# Editing an antibody Fv against bovine STARD5

The target was StAR-related lipid transfer protein 5 (STARD5) from Bos taurus. Its site comprised the N-terminus, the first helix, and neighboring strands and loops.

Target sequence: MDLATAAQVSEAVAEKMLQYRRDKSGWKICREGNGVSVSWRPSVEFPGNLYKGEGIVNGTPEQVWDCVKPLAGTLRAQWDENVNSFEIIESLTDTLLFSRTTTPSAVMKLISPRDFVDLILVRTYEDGTISSNAANVEHPSCPPNPAYVRGFNHPCGCFCEPLPGEPNKTSLVTFFQTDLSGYLPQSVVDSFFPRSMAGFYANLEKAVKKFFG

Starting Fv: VH: QVQLQESGPGLVRPSQTLSLTCTVSGYSISSGYSWSWVRQPPGRGLEWIGYIYYSGSTTYNPSLKSRVTMLRDTSKNQFSLRLSSVTAADTAVYYCARLEVTLRGTVYFDYWGQGSLVTVSS VL: DIQMTQSPSSLSASVGDRVTITCRASQDISSYLNWYQQKPGKAPKLLIYYASSLQSGVPSRFSGSGSGTDFTFTISSLQPEDIATYYCQQSYSTPYTFGQGTKVEIK

Modelled complex:
């Protein structure tokens, strides 16, 4: 996929992410505590849920971004228990790239390892917000691998937002709508994502302290 | 309902510039999508010429890039094609078309104009 | 540029016959292939996108399959209104390129 085609696809994904960020209606809280809120609504992309995580992270926007960015030099795989590996397959620009992410087994091995092939766009905004915007794509260098179940990310990512007057704190809003594929009980899926999202924020807080504190 | 309509001269002399305009109704060309030109020589296949993105940037087929300019007039909801230094090989039906982009990473031409035959002849 | 080769260039079949058209890409394009129908004097019409996804309003007798370099378009039971030229088109990379077309006629 060339730059012109990938730019159009990734811009469409980024606009959808921005719509999710701005839409205040239809969300149901499913987990709340320790300064973190996880909400859900039915996905319009597939028969599953769109999840939103909201939390304040003790760290500068730059420090938090270095921990979560889906770019070269990310710290993500060093601390995120749901990311076994993150590989850049092809970079079209410094902010537009193809990646392969692998996950470990989860829920007492009920969820076997997945891999995900995504097109990723990073945007910056005038207020200093940085967003990541990802969605599933095929890439000839990443055919299905029998060691993994190929997952499917519908538009997902995060908004890493400065807080006015609080330079050492960051608002991180995450969106997640993933088809894990395979034959999984819906109750397992519905309990896994909210727990994993809450754990993501807790582990991120520790990671920011570890790498920058 | 989105509609596209080509307009312009049906006859152009060799070495001159071919100019066509696509008028769009039912959607603002500055609000989304890519707005494309595709041509078809008589009795032959389709060739993509290029598009103008809703933000104004352009992408052209490399085989035509040196001779092609696309512009838009957002106040009239129109986009245009200029093809310089034409020859008989540029005789074709010229279509304007909207390029749809899906969240699943696919692109395709969903709305087309009726086509306008442009003949290059002395 | 990615070259798209269709086969056959033309065919004749009876109403009710199964019709198959193939398209080969000069490189791996994953599933980024579309199929269009063009009736005489008309603009092309999208039938199938992403190799196998049927566009809204398109009859279920049309189908597509394949990935990588080899793709197949099928009409399960040819109808009189299916007389047209059919084009594959890759949407993997610019310049977007079309096959040369396959003309389908009724015997």
């Amino acid at each position: 996929m060339d730059l012109a085609t990938a730019a159009q696809v990734s811009e469409a994904v980024a606009e959808k992410m921005l719509q999710y960020r701005r839409d205040k209606s239809g969300w149901k809280i499913c987990r709340e505590g320790n300064g973190v809120s996880v909400s859900w609504r039915p996905s319009v992309e597939f028969p599953g849920n769109l999840y939103k995580g909201e939390g304040i992270v003790n760290g500068t926007p730059e420090q938090v971004w270095d921990c979560v960015k889906p770019l070269a030099g990310t710290l993500r795989a060093q601390w995120d228990e749901n990311v076994n590996s993150f590989e850049i397959i092809e970079s079209l620009t410094d902010t537009l790239l193809f990646s392969r992410t692998t996950t470990p087994s989860a829920v007492m091995k009920l969820i076997s390892p997945r891999d995900f092939v995504d097109l990723i766009l990073v945007r910056t905004y005038e207020d200093g917000t940085i967003s990541s915007n990802a969605a599933n794509v095929e890439h000839p260098s990443c055919p299905p691998n029998p060691a993994y179940v190929r997952g499917f990310n519908h538009p997902c990512g995060c908004f890493c937002e400065p807080l006015p007057g609080e330079p050492n704190k960051t608002s991180l809003v995450t969106f997640f709508q993933t088809d894990l594929s395979g034959y999984l009980p819906q109750s397992v899926v519905d309990s896994f994502f909210p727990r994993s999202m809450a754990g993501f924020y807790a582990n991120l807080e520790k990671a920011v302290k570890k790498f920058f504190g | 309902q989105v509609q596209l309509q080509e307009s312009g001269p049906g006859l152009v002399r060799p070495s001159q510039t071919l100019s066509l305009t696509c008028t769009v109704s039912g959607y603002s060309i500055s609000s989304g999508y890519s707005w494309s030109w595709v041509r078809q020589p008589p009795g032959r296949g389709l060739e993509w010429i290029g598009y103008i993105y809703y933000s104004g940037s352009t992408t052209y087929n490399p085989s035509l890039k040196s001779r092609v300019t696309m512009l838009r007039d957002t106040s009239k909801n129109q986009f245009s094609l200029r093809l310089s230094s034409v020859t008989a090989a540029d005789t074709a039906v010229y279509y304007c078309a909207r390029l749809e982009v899906t969240l699943r990473g696919t692109v395709y031409f969903d709305y087309w104009g009726q086509g306008s035959l442009v003949t290059v002849s002395s | 540029d990615i070259q798209m080769t269709q086969s056959p260039s033309s065919l004749s079949a009876s109403v009710g016959d199964r019709v198959t058209i193939t398209c080969r890409a000069s490189q791996d394009i994953s599933s980024y292939l579309n199929w269009y129908q063009q009736k005489p004097g008309k603009a092309p019409k999208l039938l199938i996108y992403y190799a196998s996804s049927l566009q809204s309003g398109v009859p279920s007798r049309f189908s597509g399959s394949g990935s990588g370099t080899d793709f197949t378009f099928t009409i399960s039971s040819l109808q009189p209104e299916d007389i047209a030229t059919y084009y594959c088109q890759q949407s993997y990379s610019t310049p977007y390129t079309f096959g040369q077309g396959t003309k389908v006629e009724i015997k």

All structures and outcomes here were computed, with binding judged from the predicted interface and never tested experimentally. Numbering is sequential along each chain, and antibody residues are marked heavy or light. Each variant was built on, and compared with, the best design so far, called the template.

## Light Y50R and Y96W

After light Y50R and Y96W, the antibody was predicted to hold the target far more loosely than the template did. Light R50 replaced packing against target E138 with a salt bridge. Light W96 kept the hydrogen bond to target T5 and added packing, but heavy Y51 lost its bond to target Q8. The bulkier ring may have disturbed that region, though neither edit was tested alone. The pair was discarded.

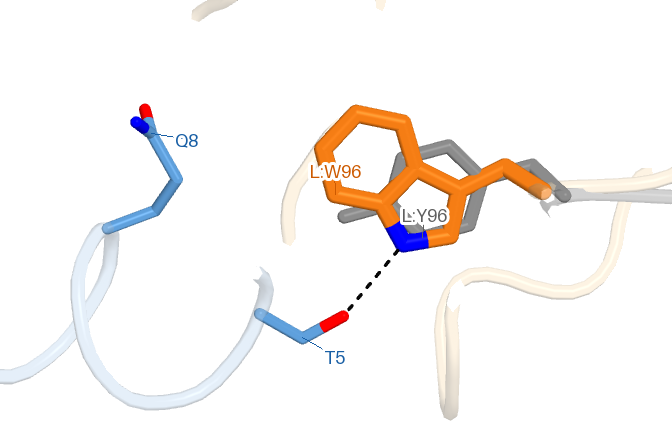
Light Y96W near target T5 and Q8, with the old side chain gray, the new one orange and target residues blue. The close-ups each come from a single predicted structure, whose polar contacts are dashed; the discussion ignores those that don't recur across predictions.

## Light Y32W

For predicted binding, light Y32W was very harmful. The tyrosine had rested against target M1 and E138 and hydrogen-bonded to the E138 backbone. Tryptophan could not be placed reliably, so its extra bulk and missing hydroxyl were only possible explanations. The template stayed.

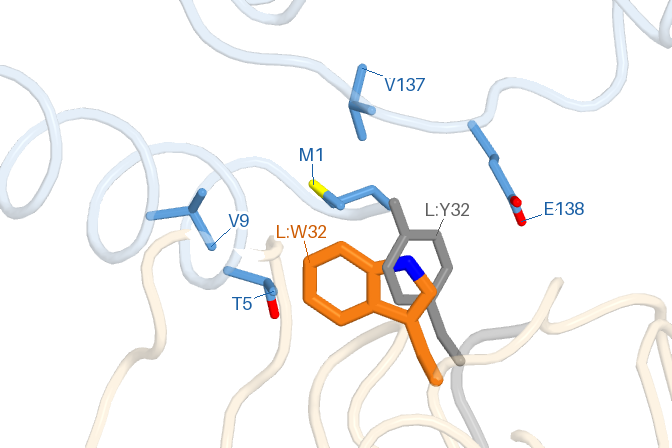
Light Y32W near target M1, V137 and E138.

## Heavy R104F and light Y50R

Given heavy R104F and light Y50R, modelled binding rose slightly. Heavy R104 had hydrogen-bonded to the backbone of target E45, whereas phenylalanine only grazed target N136 and V137. Light R50 again formed a salt bridge with target E138, which may have outweighed the lost bond. Both edits entered the template.

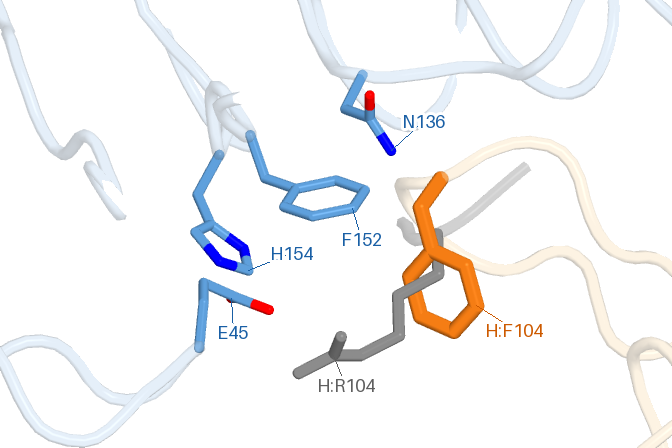
Heavy R104F near target E45, N136, F152 and H154.

## Heavy F104Y and T106V

With heavy F104Y and T106V, the antibody was expected to grip more tightly than the template. Where phenylalanine had made glancing contact, heavy Y104 packed against target A135, N136, F152, H154 and P155 and hydrogen-bonded to H154. The added hydroxyl plausibly anchored the ring. Heavy 106 had no lasting contact before or after, making tyrosine the likelier contributor. Both edits were kept.

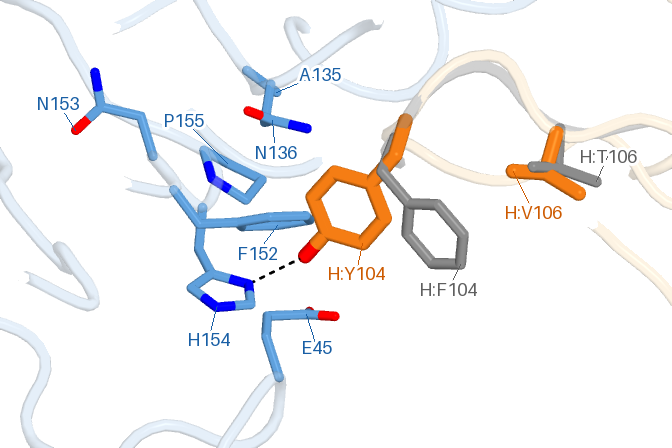
Heavy F104Y and T106V with target A135, N136, F152, H154 and P155.

## Heavy G105A and V106T

Heavy G105A and V106T were probably harmful to computed binding. Heavy G105 had brushed target M1, V9 and V137. Alanine packed against target V9, but heavy Y104 lost its packing with target N136, suggesting that even a methyl group shifted the loop. Heavy 106 still had no stable contact. Neither edit was adopted.

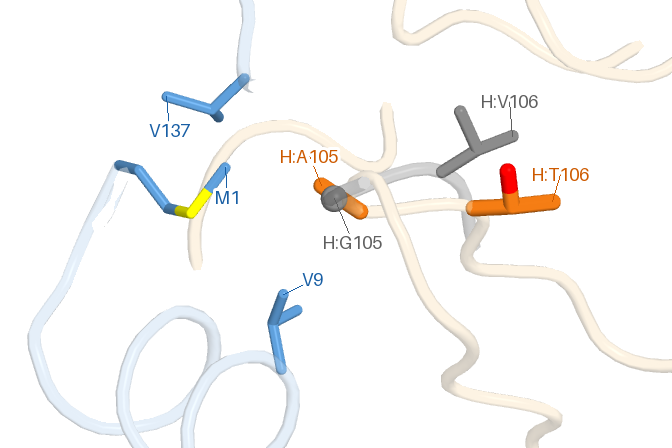
Heavy G105A and V106T with target M1, V9 and V137.

## Heavy Y104V and G105T, light Y92H

Given heavy Y104V and G105T plus light Y92H, predicted binding dropped sharply. Of the tyrosine's partners, heavy V104 retained only target F152. Heavy T105 reached further than glycine, packing against target V9, A135 and N136 and bonding to the N136 backbone. Light H92 kept target M1 and gained a backbone bond to D2, but lost P140.

Elsewhere, heavy V101, heavy L103 and light R50 gained contacts, while light T94 lost packing with target D2. The gains apparently could not replace the tyrosines' packing, although no edit was isolated. The template stood.

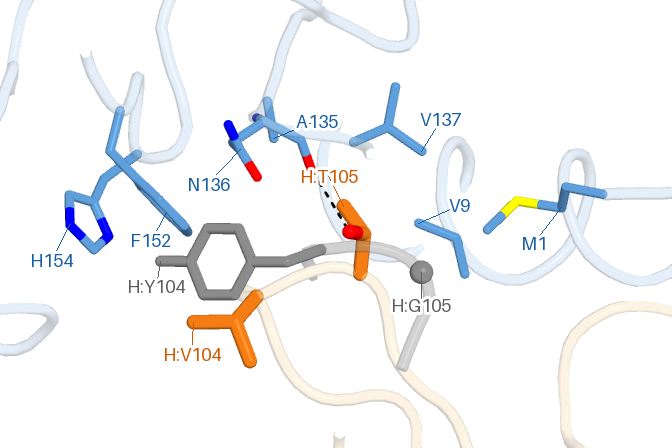
Heavy Y104V and G105T near target V9, A135, N136 and F152.

## Heavy S34T, S55R and V106T, light Q55E

After heavy S34T, S55R and V106T and light Q55E, the modelled hold was tighter than the template's. Heavy T34 preserved serine's hydrogen bond to target Q8, the other edited positions had no persistent contact before or after, and heavy V101 lost packing with target V9. These contacts did not explain the gain. All four edits were carried forward.

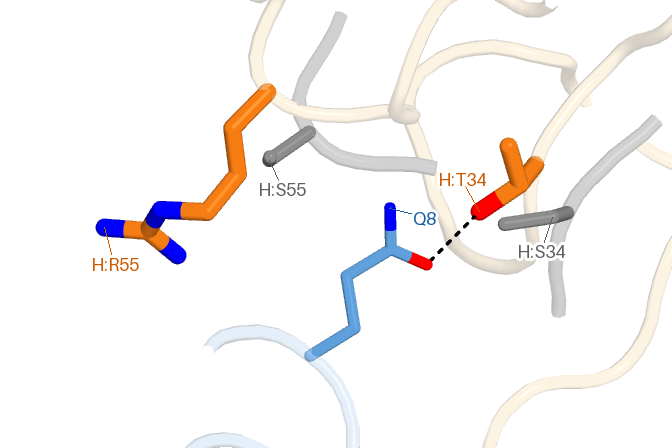
Heavy S34T and S55R with target Q8.

## Heavy T34S and G105N

For computed binding, heavy T34S and G105N were severely damaging. Heavy S34 kept the bond to target Q8. Unlike glycine, heavy N105 pressed against target V9, L119 and V137 and bonded to the A135 and N136 backbones. Heavy V101 regained target V9, but heavy Y104 lost target A135 and N136, as though asparagine had crowded it out. The variant was dropped.

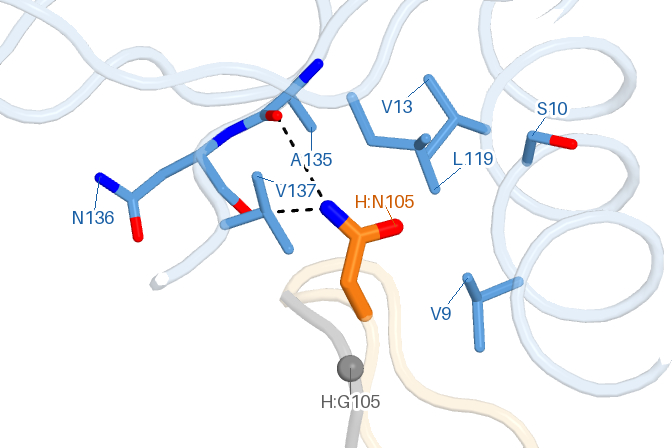
Heavy G105N near target V9, L119, A135, N136 and V137.

## Heavy T34S, E100T and T102D

With heavy T34S, E100T and T102D, predicted binding stayed level. Heavy 34 still bonded to target Q8, heavy 100 still lacked a steady partner, and heavy D102 skimmed target V9 and A12 as threonine had. The template was retained.

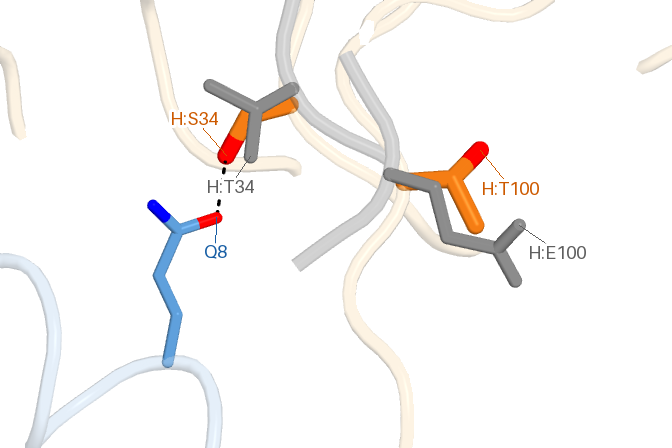
Heavy T34S and E100T with target Q8.

## Heavy T34S and E100Q, light S91T

After heavy T34S and E100Q and light S91T, the antibody was expected to hold about as tightly as the template. Contacts at heavy 34 and 100 were unchanged, and light 91 lost a faint touch on target T5. Heavy Y53 and R55 picked up target E11 without evident net benefit. The template did not change.

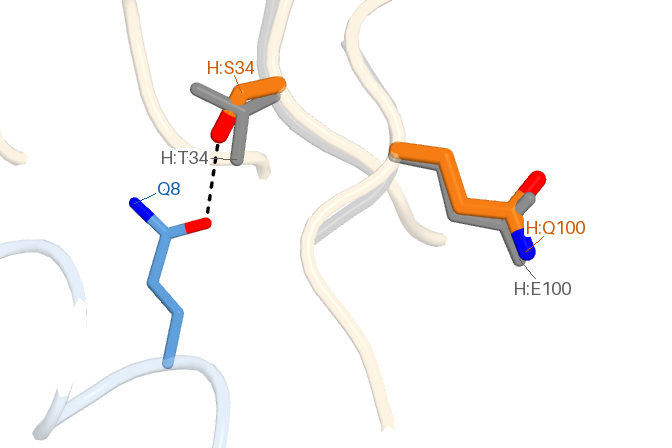
Heavy T34S and E100Q with target Q8.

## Heavy T34S, E100Q and T102V

Heavy T34S, E100Q and T102V harmed modelled binding. Heavy 34 and 100 behaved as before, but heavy V102 lost threonine's slight contact with target V9 and A12, and heavy L103 came off A12. New hydrogen bonds from heavy Y53 and Y54 to target E11 did not compensate. Because the preceding variant tolerated the other two edits, valine was the likeliest cause. The edits were set aside.

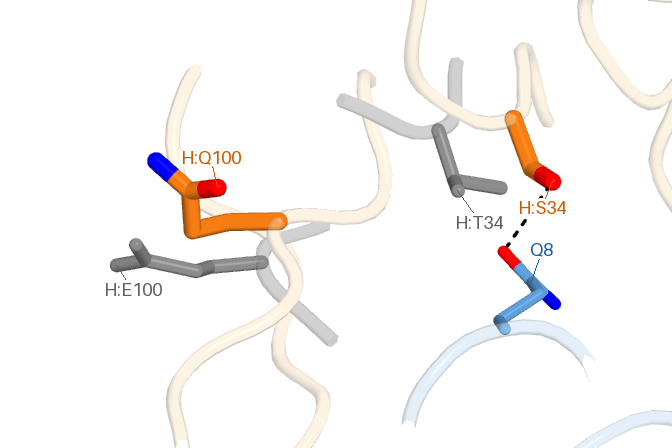
Heavy T34S and E100Q with target Q8.

## Heavy I29F, T34S and E100T

Given heavy I29F, T34S and E100T, computed binding held steady. Heavy 29 and 100 had no regular contact in either form, and heavy 34 kept target Q8. Heavy Y53 gained a bond to target E11, perhaps offsetting packing lost by light Y32 at target M1 and light S93 at target D2. The template remained.

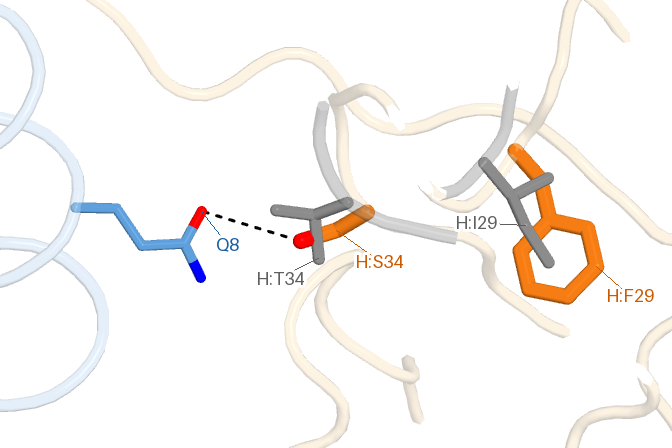
Heavy T34S and I29F with target Q8.

## Heavy T34S and E100T

With just heavy T34S and E100T, the predicted hold was slightly tighter than the template's. The bond from heavy 34 to target Q8 persisted and heavy 100 gained no partner, so contacts left this small gain unexplained. The variant became the template.

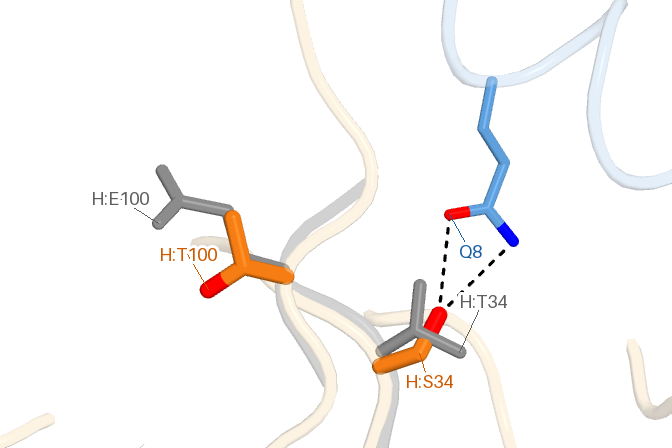
Heavy T34S and E100T with target Q8.

## Heavy Y51T and V101I

For modelled binding, heavy Y51T and V101I were inconsequential. The longer heavy I101 added target V9 to its packing with Q8. Heavy 51 and S34 lost their bonds to target Q8, and light S93 lost target D2. New bonds from heavy Y54, R55 and S57 to target E15, E11 and Q8, respectively, may have balanced this. Neither edit was kept.

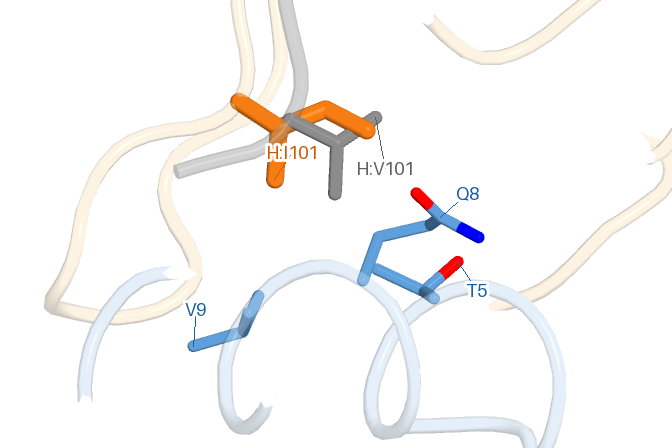
Heavy V101I near target T5, Q8 and V9.

## Light S30N

Given light S30N, predicted binding fell. Asparagine extended serine's packing from target E138 to H139 and P140, and heavy Y51 gained packing with target Q8. However, light Y32 lost target M1 and light S93 lost target D2, suggesting that the larger residue pulled the light chain off the target's N-terminus. Serine stayed.

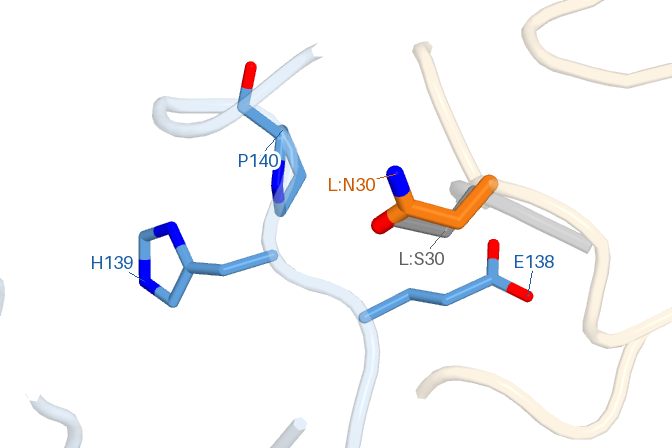
Light S30N near target E138, H139 and P140.

## Heavy L103Y and light S91T

After heavy L103Y and light S91T, the computed grip roughly matched the template's. Heavy Y103 kept leucine's packing with target A12, V13, K16 and P155 and added E45, while light 91 stopped grazing target T5. Heavy Y51 and T59 gained packing with target Q8 and A4, respectively. Leucine apparently already covered its patch adequately, and the template was kept.

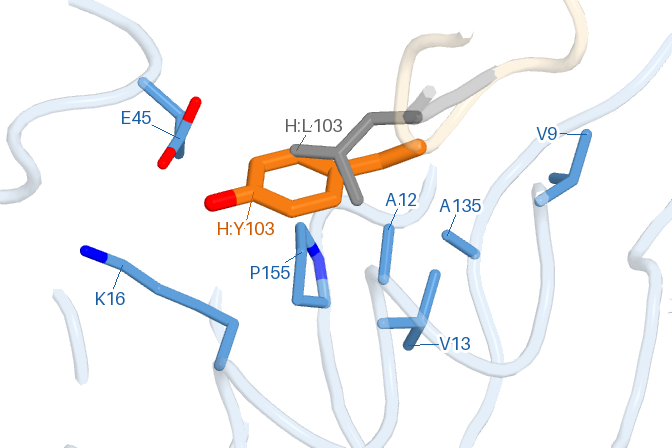
Heavy L103Y near target A12, V13, K16, E45 and P155.

## What the predictions favored

The best design came from the variant with only heavy T34S and E100T, and was predicted to bind far better than the start. Its net edits were heavy S55R, E100T and R104Y and light Y50R and Q55E.

Final Fv: VH: QVQLQESGPGLVRPSQTLSLTCTVSGYSISSGYSWSWVRQPPGRGLEWIGYIYYRGSTTYNPSLKSRVTMLRDTSKNQFSLRLSSVTAADTAVYYCARLTVTLYGTVYFDYWGQGSLVTVSS VL: DIQMTQSPSSLSASVGDRVTITCRASQDISSYLNWYQQKPGKAPKLLIYRASSLESGVPSRFSGSGSGTDFTFTISSLQPEDIATYYCQQSYSTPYTFGQGTKVEIK

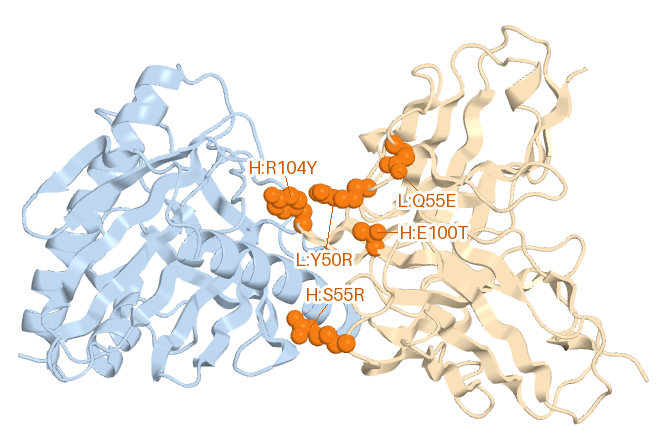
The final complex, with the target pale blue, the antibody pale orange and side chains differing from the start as orange spheres.

On the heavy chain, the predictions favored tyrosine at 104 against target F152, H154 and P155, with glycine beside it at 105. The target helix suited leucine or tyrosine at heavy 103, a branched hydrophobic residue at heavy 101, and hydroxyl partners for Q8, such as heavy S34 and Y51. In the final model, heavy R55 formed a salt bridge with target E15, though near the like-charged target R123.

On the light chain, they favored surrounding target E138 with a positive charge at light 50 and hydrogen bonds from light S31 and Y32, while light Y92, S93, T94 and Y96 held target M1, D2 and T5.

They disfavored variants with a side chain at heavy 105, valine at heavy 102 or 104, tryptophan at light 32 or 96, or asparagine at light 30, although only the light 30 and 32 edits were tested alone. Added contacts tended not to improve predicted binding when they displaced heavy Y104 or loosened the hold on the target's N-terminus.